# A nanobody against a RidA family protein, replacement by replacement

The most distinctive residue of this site was a tyrosine on a target loop, around which the starting nanobody gathered both framework and binding-loop residues. The target was a RidA family protein from Actinomycetes.

Target sequence: MRGVSTVVCREQRRRYQAPGERPVERDVIFTPDAPWSPGGSSQAIAHNGLLYVSGQLPIDPATGQMLPRPLNPLFGGGDQAVSAQTRQCLNNVNAICQAAGADLSNAIKLTIYTPMLIEFAGVIDRVYRESFAYDPPARSMIGVNVLQGNALVQIDAIVALN

Starting nanobody: QVQLVESGGGLVQAGGSLRLSCAASGRTESIFAVGWFRQAPGKERDIVAAINLNFGTKYYADSVKGRFTISRDNAKNTVYLQMNSLKPEDTAVYYCNARYFLEGDDDIYESWGQGTQVTVSS

The predicted pose of the binder on its target:
């Protein structure tokens, strides 16, 4: 006689459920093609046809390392570092969008953060304009004191899923 | 500094297909985006489709989604617009636009082709 107990451990992770009519449903988005921080924020959350993308630091997802910057970017190498970091942030946002079935062209709003707005707004804007040539999203570009890891750029996004 | 030549327009029956080409010459390495626009008689020039050359992302106007496809051939510096399931409403002059930066300048520059006529008959 073998009884099989169907009692299952209560520690199961919540599973993704198909989008539907549940009023509090939110879908967690993950891709190995963008930076991931265990125990930190989700890369993005999908809800009501919108994707809310966490602020992306200029971390190379293949190595897990921040793209380099000079110690003082005003003394040389700053333009190249800011340009490269801006592209990496956008690549990370785009990879997360693609995991949700969208891409950067579906962006509704971008917020761009930099600790050196006056000095590097032009460099950041050039990369932005290259990325959003004909139908750009709404945008804020904001100067801050410091970004995590001494990044020169961070970008978050709200993206349309339909 | 960038020259564009469109080709592939013509007369086609409704439901038919055409493939437009936009060949770029000059400082083609500085181009970061290419767009197709159209202008029907009595209307303004409207964007139809675009491709970002850095990310490969594509944009389509709602009126052409699912029927038109933009693509590129880097080896030939050419961008294509494949137009399927054409409707009389697609009748227009189609223009290619390229956007680029000049070195040391933060302004966006653009070039336009001369246009190619597409006529879709019922």
């Amino acid at each position: 006689m073998r009884g099989v107990s169907t009692v299952v451990c209560r520690e199961q992770r919540r599973r993704y459920q198909a989008p539907g009519e549940r009023p509090v449903e939110r879908d967690v988005i993950f891709t190995p093609d963008a930076p991931w921080s265990p125990g930190g924020s989700s890369q993005a959350i999908a809800h009501n046809g919108l994707l809310y993308v966490s602020g992306q630091l200029p971390i190379d997802p293949a190595t897990g390392q921040m793209l380099p910057r000079p110690l003082n970017p005003l003394f040389g190498g700053g333009d190249q570092a800011v340009s490269a970091q801006t592209r990496q942030c956008l690549n990370n946002v785009n990879a997360i969008c693609q995991a949700a079935g969208a891409d950067l062209s579906n962006a509704i709003k971008l917020t761009i953060y930099t600790p050196m707005l006056i000095e590097f707004a032009g460099v950041i804007d050039r990369v932005y304009r290259e990325s959003f040539a004909y139908d750009p999203p709404a945008r804020s570009m904001i100067g801050v004191n410091v970004l995590q890891g001494n990044a020169l750029v961070q970008i978050d996004a709200i993206v349309a899923l339909n | 500094q960038v020259q564009l030549v469109e080709s592939g327009g013509g007369l086609v029956q409704a439901g038919g297909s055409l493939r437009l080409s936009c060949a770029a010459s000059g400082r083609t390495e500085s181009i970061f985006a290419v767009g197709w626009f159209r202008q029907a008689p009595g209307k303004e020039r409207d964007i139809v489709a675009a491709i970002n050359l850095n990310f490969g992302t594509k944009y389509y106007a709602d009126s052409v989604k699912g029927r038109f496809t933009i693509s590129r051939d880097n080896a030939k510096n050419t961008v294509y617009l494949q137009m399927n399931s054409l409707k009389p409403e697609d009748t227009a002059v189609y223009y290619c636009n390229a956007r680029y930066f000049l070195e040391g300048d933060d302004d966006i520059y653009e070039s336009w082709g001369q246009g190619t006529q597409v006529t879709v008959s019922s």

Numbering ran sequentially along each chain, without an antibody scheme. All structures and outcomes here were computed, and none was checked by experiment.

The tyrosine, target Y134, lay beside A133. Nearby, a helical stretch presented R126, R129, E130 and S131, another presented R87, L90, N91 and N94, and a loop supplied D103, L104 and S105. Each candidate was made from the working design, the best so far, and compared with it.

## A33I

Binder A33, in CDR1, lay against target Y134 and hydrogen-bonded to it through the backbone. With isoleucine there, the candidate came out behind in the prediction and was dropped. It could not be placed reliably on the target, so its contacts were unknown. A branched side chain may have been too bulky so close to the tyrosine.

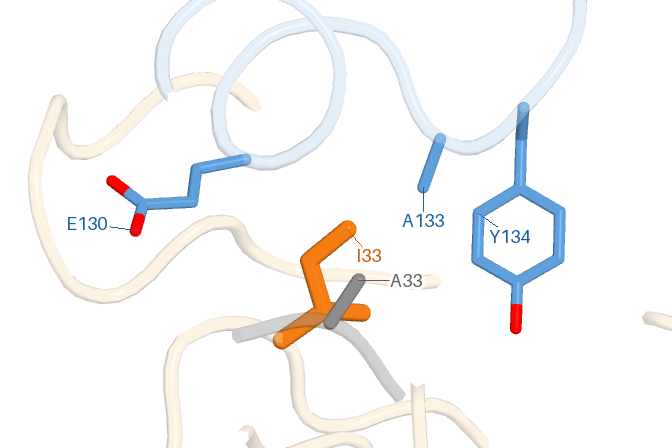
A33I beside target E130, A133 and Y134, with the old side chain in gray, the new one in orange and target residues in blue. Each close-up shows one of several predicted models, with close polar atoms joined by dashes; some don't hold up in repeat predictions, and the text doesn't count them.

## F32N

The neighboring binder residue, F32, rested its ring on target R129, E130 and A133. Changing it to asparagine reduced predicted binding, and the starting design stayed. No trustworthy arrangement emerged, but a small amide would probably cover less of the alanine and the nonpolar stems of the charged residues.

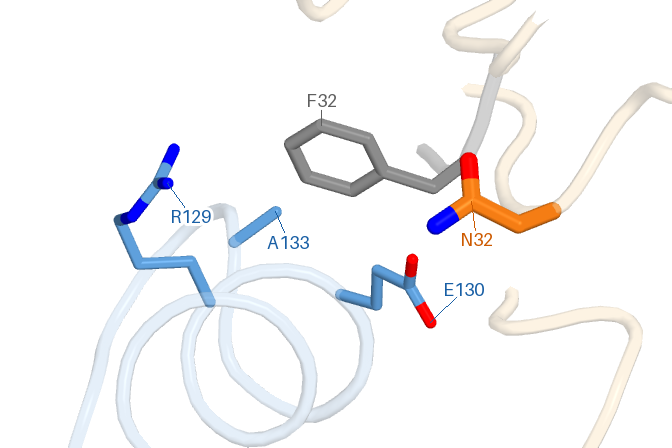
F32N with target R129, E130 and A133.

## F32Y

Tyrosine added only a hydroxyl to the same ring over target R129, E130 and A133. This replacement was predicted to destabilize the complex and was not kept. The binding geometry was again uncertain. Perhaps the hydroxyl lacked room or a partner, since aromatic character alone was not enough.

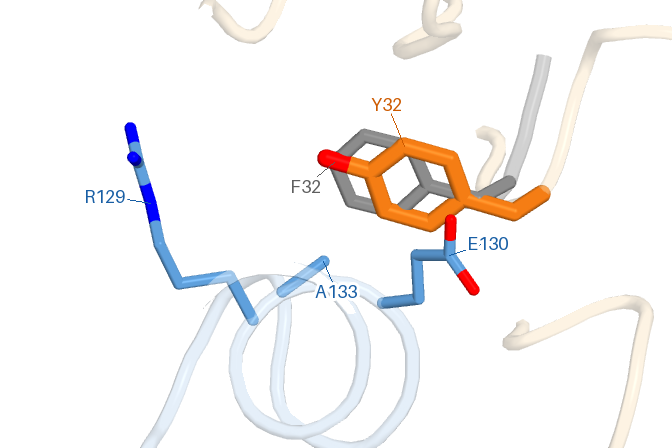
F32Y with target R129, E130 and A133.

## N52V and F101W

Binder N52, in CDR2, touched target S131 and hydrogen-bonded to the backbone of E130 and S131. Binder F101, in CDR3, lay across R126, R129 and E130. Replacing both improved predicted binding, and this candidate became the working design.

V52 still touched S131 but gave up the hydrogen bonds, and binder N97 lost its packing against Y134. W101 covered the same residues as before and added a hydrogen bond to E130. Tryptophan plausibly suited this patch by combining a broad face with an NH donor, although neither replacement was tried alone.

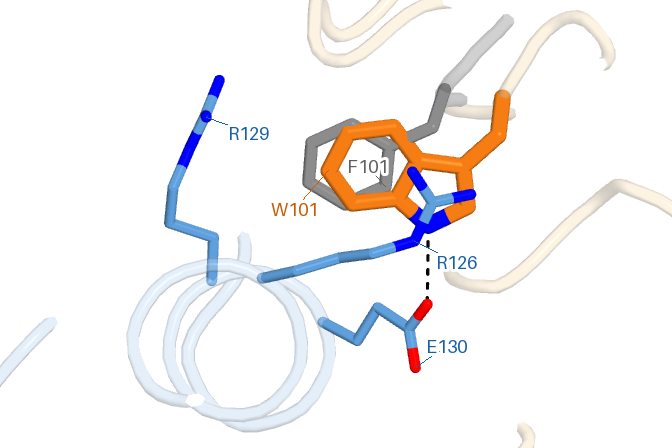
F101W with target R126, R129 and E130.

## R99Y

In CDR3, binder R99 leaned on target Y134 and hydrogen-bonded to the backbone of A133. The tyrosine candidate came out far behind in the prediction and was discarded. Without a dependable model of the complex, one could only infer that a rigid ring struggled to imitate a flexible chain with a donor at its tip.

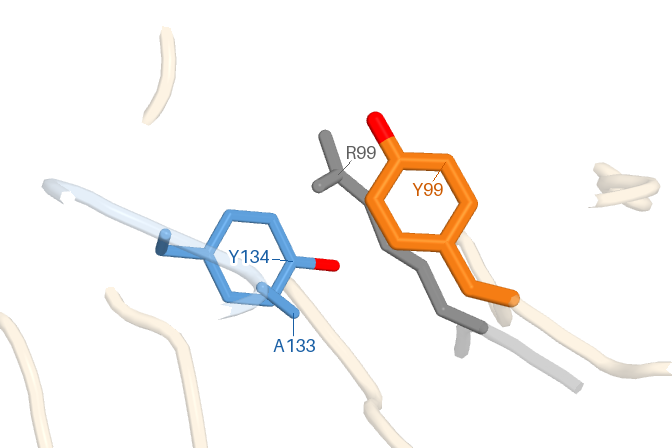
R99Y with target A133 and Y134.

## D106Y

Binder D106, also in CDR3, formed a salt bridge with target R126 and a backbone hydrogen bond to R129. Predicted binding was greatly reduced by tyrosine, so aspartate stayed. The candidate had no well-defined position on the target. Losing a negative charge beside these arginines, adding bulk, or both could have been responsible.

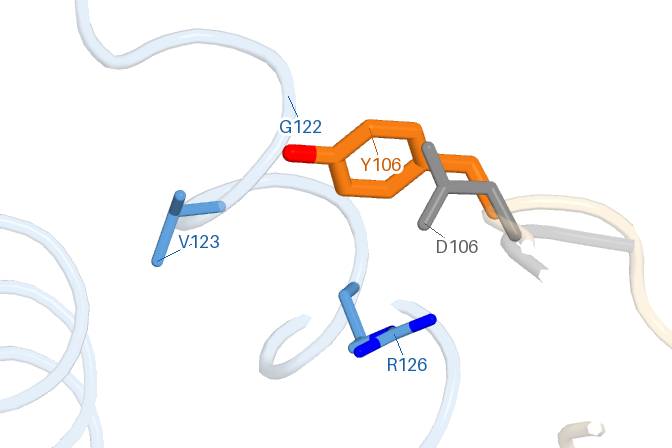
D106Y with target G122, V123 and R126.

## F55L

Binder F55, in CDR2, contacted target L90, N91, L104 and S131. Leucine was predicted to stabilize the complex and entered the working design.

L55 retained L90, N91 and S131 but no longer reached L104, while binder K58 gained a backbone hydrogen bond to D103. The smaller hydrophobic side chain may have let CDR2 settle more comfortably against that target loop.

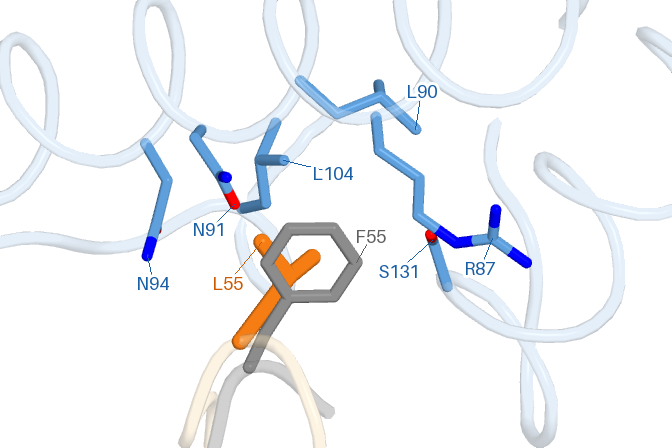
F55L with target R87, L90, N91, N94, L104 and S131.

## F32D and L55I

Binder F32 now lay against target E130 and A133, and L55 against L90, N91 and S131. With aspartate and isoleucine in their places, the candidate fell far behind in the prediction and was set aside.

Its placement was too uncertain to read contacts from. Aspartate would remove the ring and bring a negative charge near E130, while isoleucine would move a branch closer to the backbone. Either could have contributed.

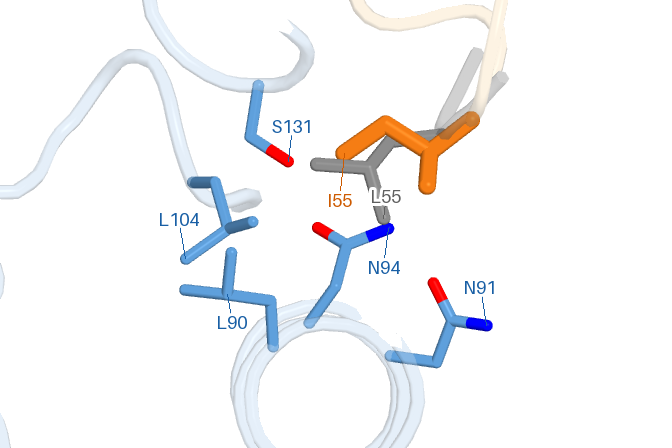
L55I with target L90, N91, N94, L104 and S131.

## N54W

Binder N54, in CDR2, had hydrogen-bonded to target E130 at the start, but by now only grazed R87. Tryptophan improved predicted binding and was adopted.

W54 spread over R87, L90, N91 and E130 and hydrogen-bonded to S131. Binder L55 traded S131 for L104, and A33 lost its packing against Y134. The large ring probably filled underused space between the helical stretches while satisfying a polar partner.

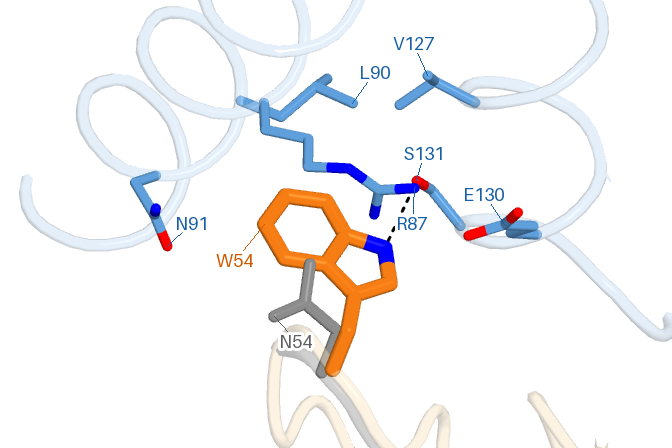
N54W with target R87, L90, N91, V127, E130 and S131.

## V52H and W54D

Binder V52 touched target S131, while W54 spanned R87, L90, N91 and E130 and hydrogen-bonded to S131. Together, histidine and aspartate were predicted to destabilize the complex, and the working design stood.

H52 contacted S131, F132 and A133 and hydrogen-bonded to the A133 backbone, while D54 formed a salt bridge with R87. These polar gains apparently did not repay the loss of the tryptophan's broad surface, though the histidine's own effect was not isolated.

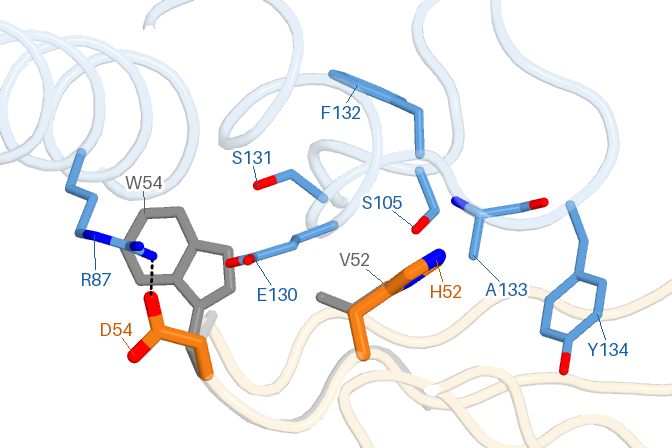
V52H and W54D with target R87, S105, E130, S131, F132, A133 and Y134.

## D105N

Binder D105, in CDR3, made only glancing contact with target R126. Asparagine left predicted binding essentially unchanged and was not taken up. N105 hydrogen-bonded to R126 through the backbone, as aspartate had in the starting design, which suggested that the side-chain charge mattered little here.

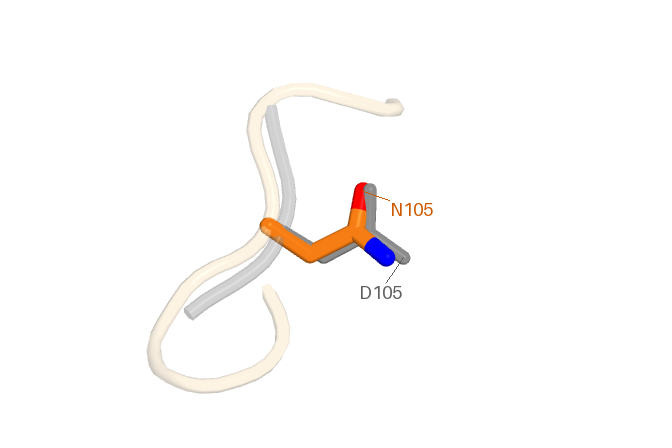
D105N, with no target residue close enough to be drawn.

## F32W, V34S and I108R

In CDR1, binder F32 rested on target E130 and A133, and V34 brushed Y134. In CDR3, I108 lay against R129. The triple replacement came out behind in the prediction and was dropped.

W32 touched E130 and hydrogen-bonded to the R129 backbone, while S34 remained marginal. R108 still contacted R129 but put like charges together. Binder W101 lost contact with R129, and D106 lost its salt bridge to R126. Repulsion was a plausible cause, but so was the larger ring at position 32.

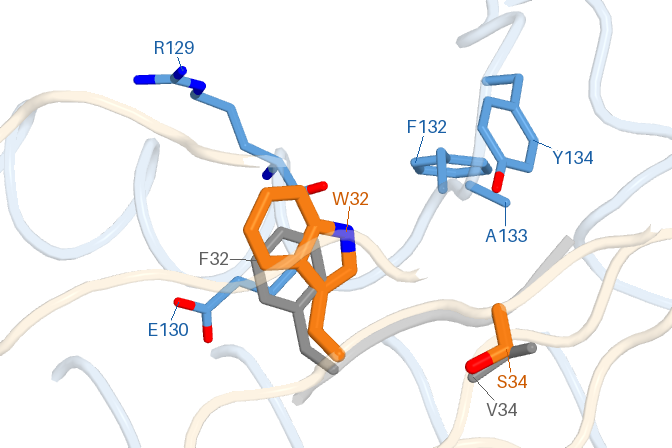
F32W and V34S with target R129, E130, F132, A133 and Y134.

## A50G

The methyl group of binder A50, in CDR2, sat against target Y134. Removing it made no appreciable difference to predicted binding, and alanine was retained.

G50 hardly reached the tyrosine. Binder A33 regained contact with Y134 and Y59 met D135, while N97 lost packing against Y134 and both W101 and D106 lost interactions with R129. These shifts may have roughly canceled.

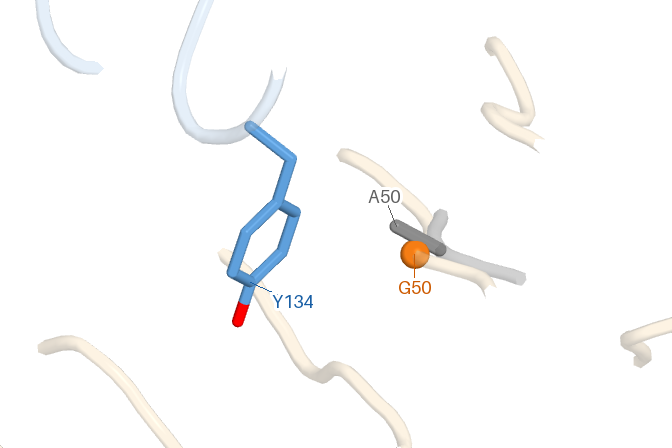
A50G with target Y134.

## I108P

Binder I108 leaned on target R129. The proline candidate came out about level in the prediction, so the working design kept isoleucine.

P108 made little contact with R129. Binder D107 gained a salt bridge to that arginine as D106 lost its own to R126, so one charge pair may have stood in for another.

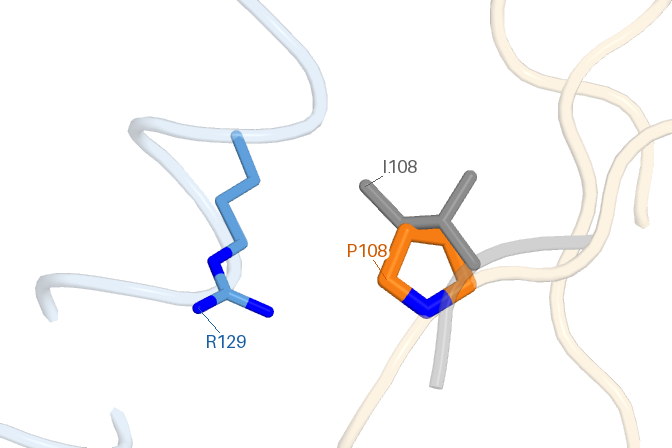
I108P with target R129.

## G56K, K58R and R99K

In CDR2, binder G56 had no consistent target contact, and K58 hydrogen-bonded through the backbone to target D103 and S105. In CDR3, R99 touched Y134 and hydrogen-bonded to the A133 backbone. The combination was predicted to stabilize the complex and became the working design.

K56 only skimmed D103, and R58 preserved the backbone bonds. K99 kept arginine's interactions and also lay against A133. Elsewhere, binder L55 gained contact with L90, and framework K65 hydrogen-bonded to target N162. A snugger fit at position 99 or added positive charge near D103 could have helped, but no replacement could be credited individually.

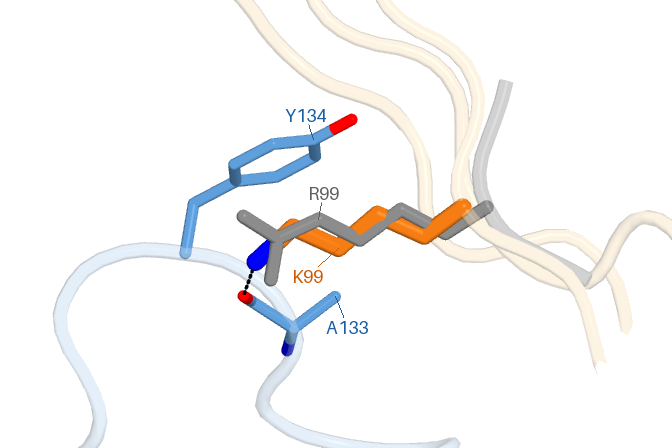
R99K with target A133 and Y134.

## The resulting nanobody

That candidate was the best overall, carrying N52V, W at position 54 from N54W, F55L, G56K, K58R, R99K and F101W. It came out far ahead of the start in the prediction, with a confidently modelled interface.

Final sequence: QVQLVESGGGLVQAGGSLRLSCAASGRTESIFAVGWFRQAPGKERDIVAAIVLWLKTRYYADSVKGRFTISRDNAKNTVYLQMNSLKPEDTAVYYCNAKYWLEGDDDIYESWGQGTQVTVSS

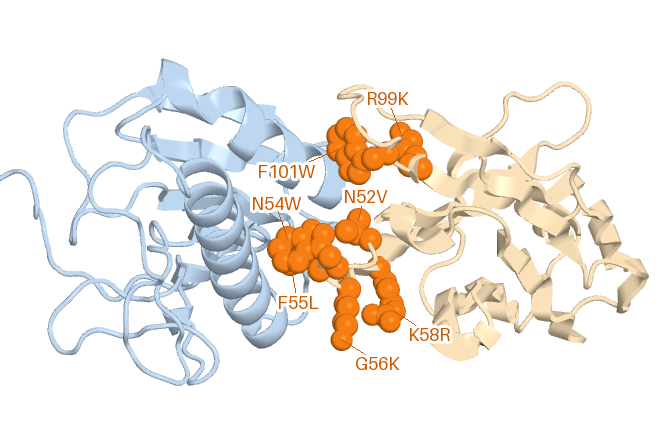
The final complex, with the target in pale blue, the binder in pale orange and side chains that differ from the start as orange spheres.

## What this target asked of a binder

The predictions favored enclosing target Y134 with binder F37, I47, A50, N97 and K99, supported by hydrogen bonds from G35 and N97. They preferred alanine to isoleucine at position 33, and a flexible, positively charged donor to tyrosine at 99.

Along the helices, the favored design used tryptophans at 54 and 101, each pairing broad coverage with a hydrogen bond, alongside valine at 52 and leucine at 55. Binder T57 and the backbone at 58 held the target's D103 to S105 loop. Phenylalanine remained the choice at 32, since every candidate that replaced it had reduced predicted binding.

Near target R126 and R129, the predictions favored keeping an acidic partner, supplied by binder D106. They argued against tyrosine there and, less conclusively, against arginine at 108 or aspartate at 54. Glycine at 50, asparagine at 105 and proline at 108 were each tolerated without predicted gain.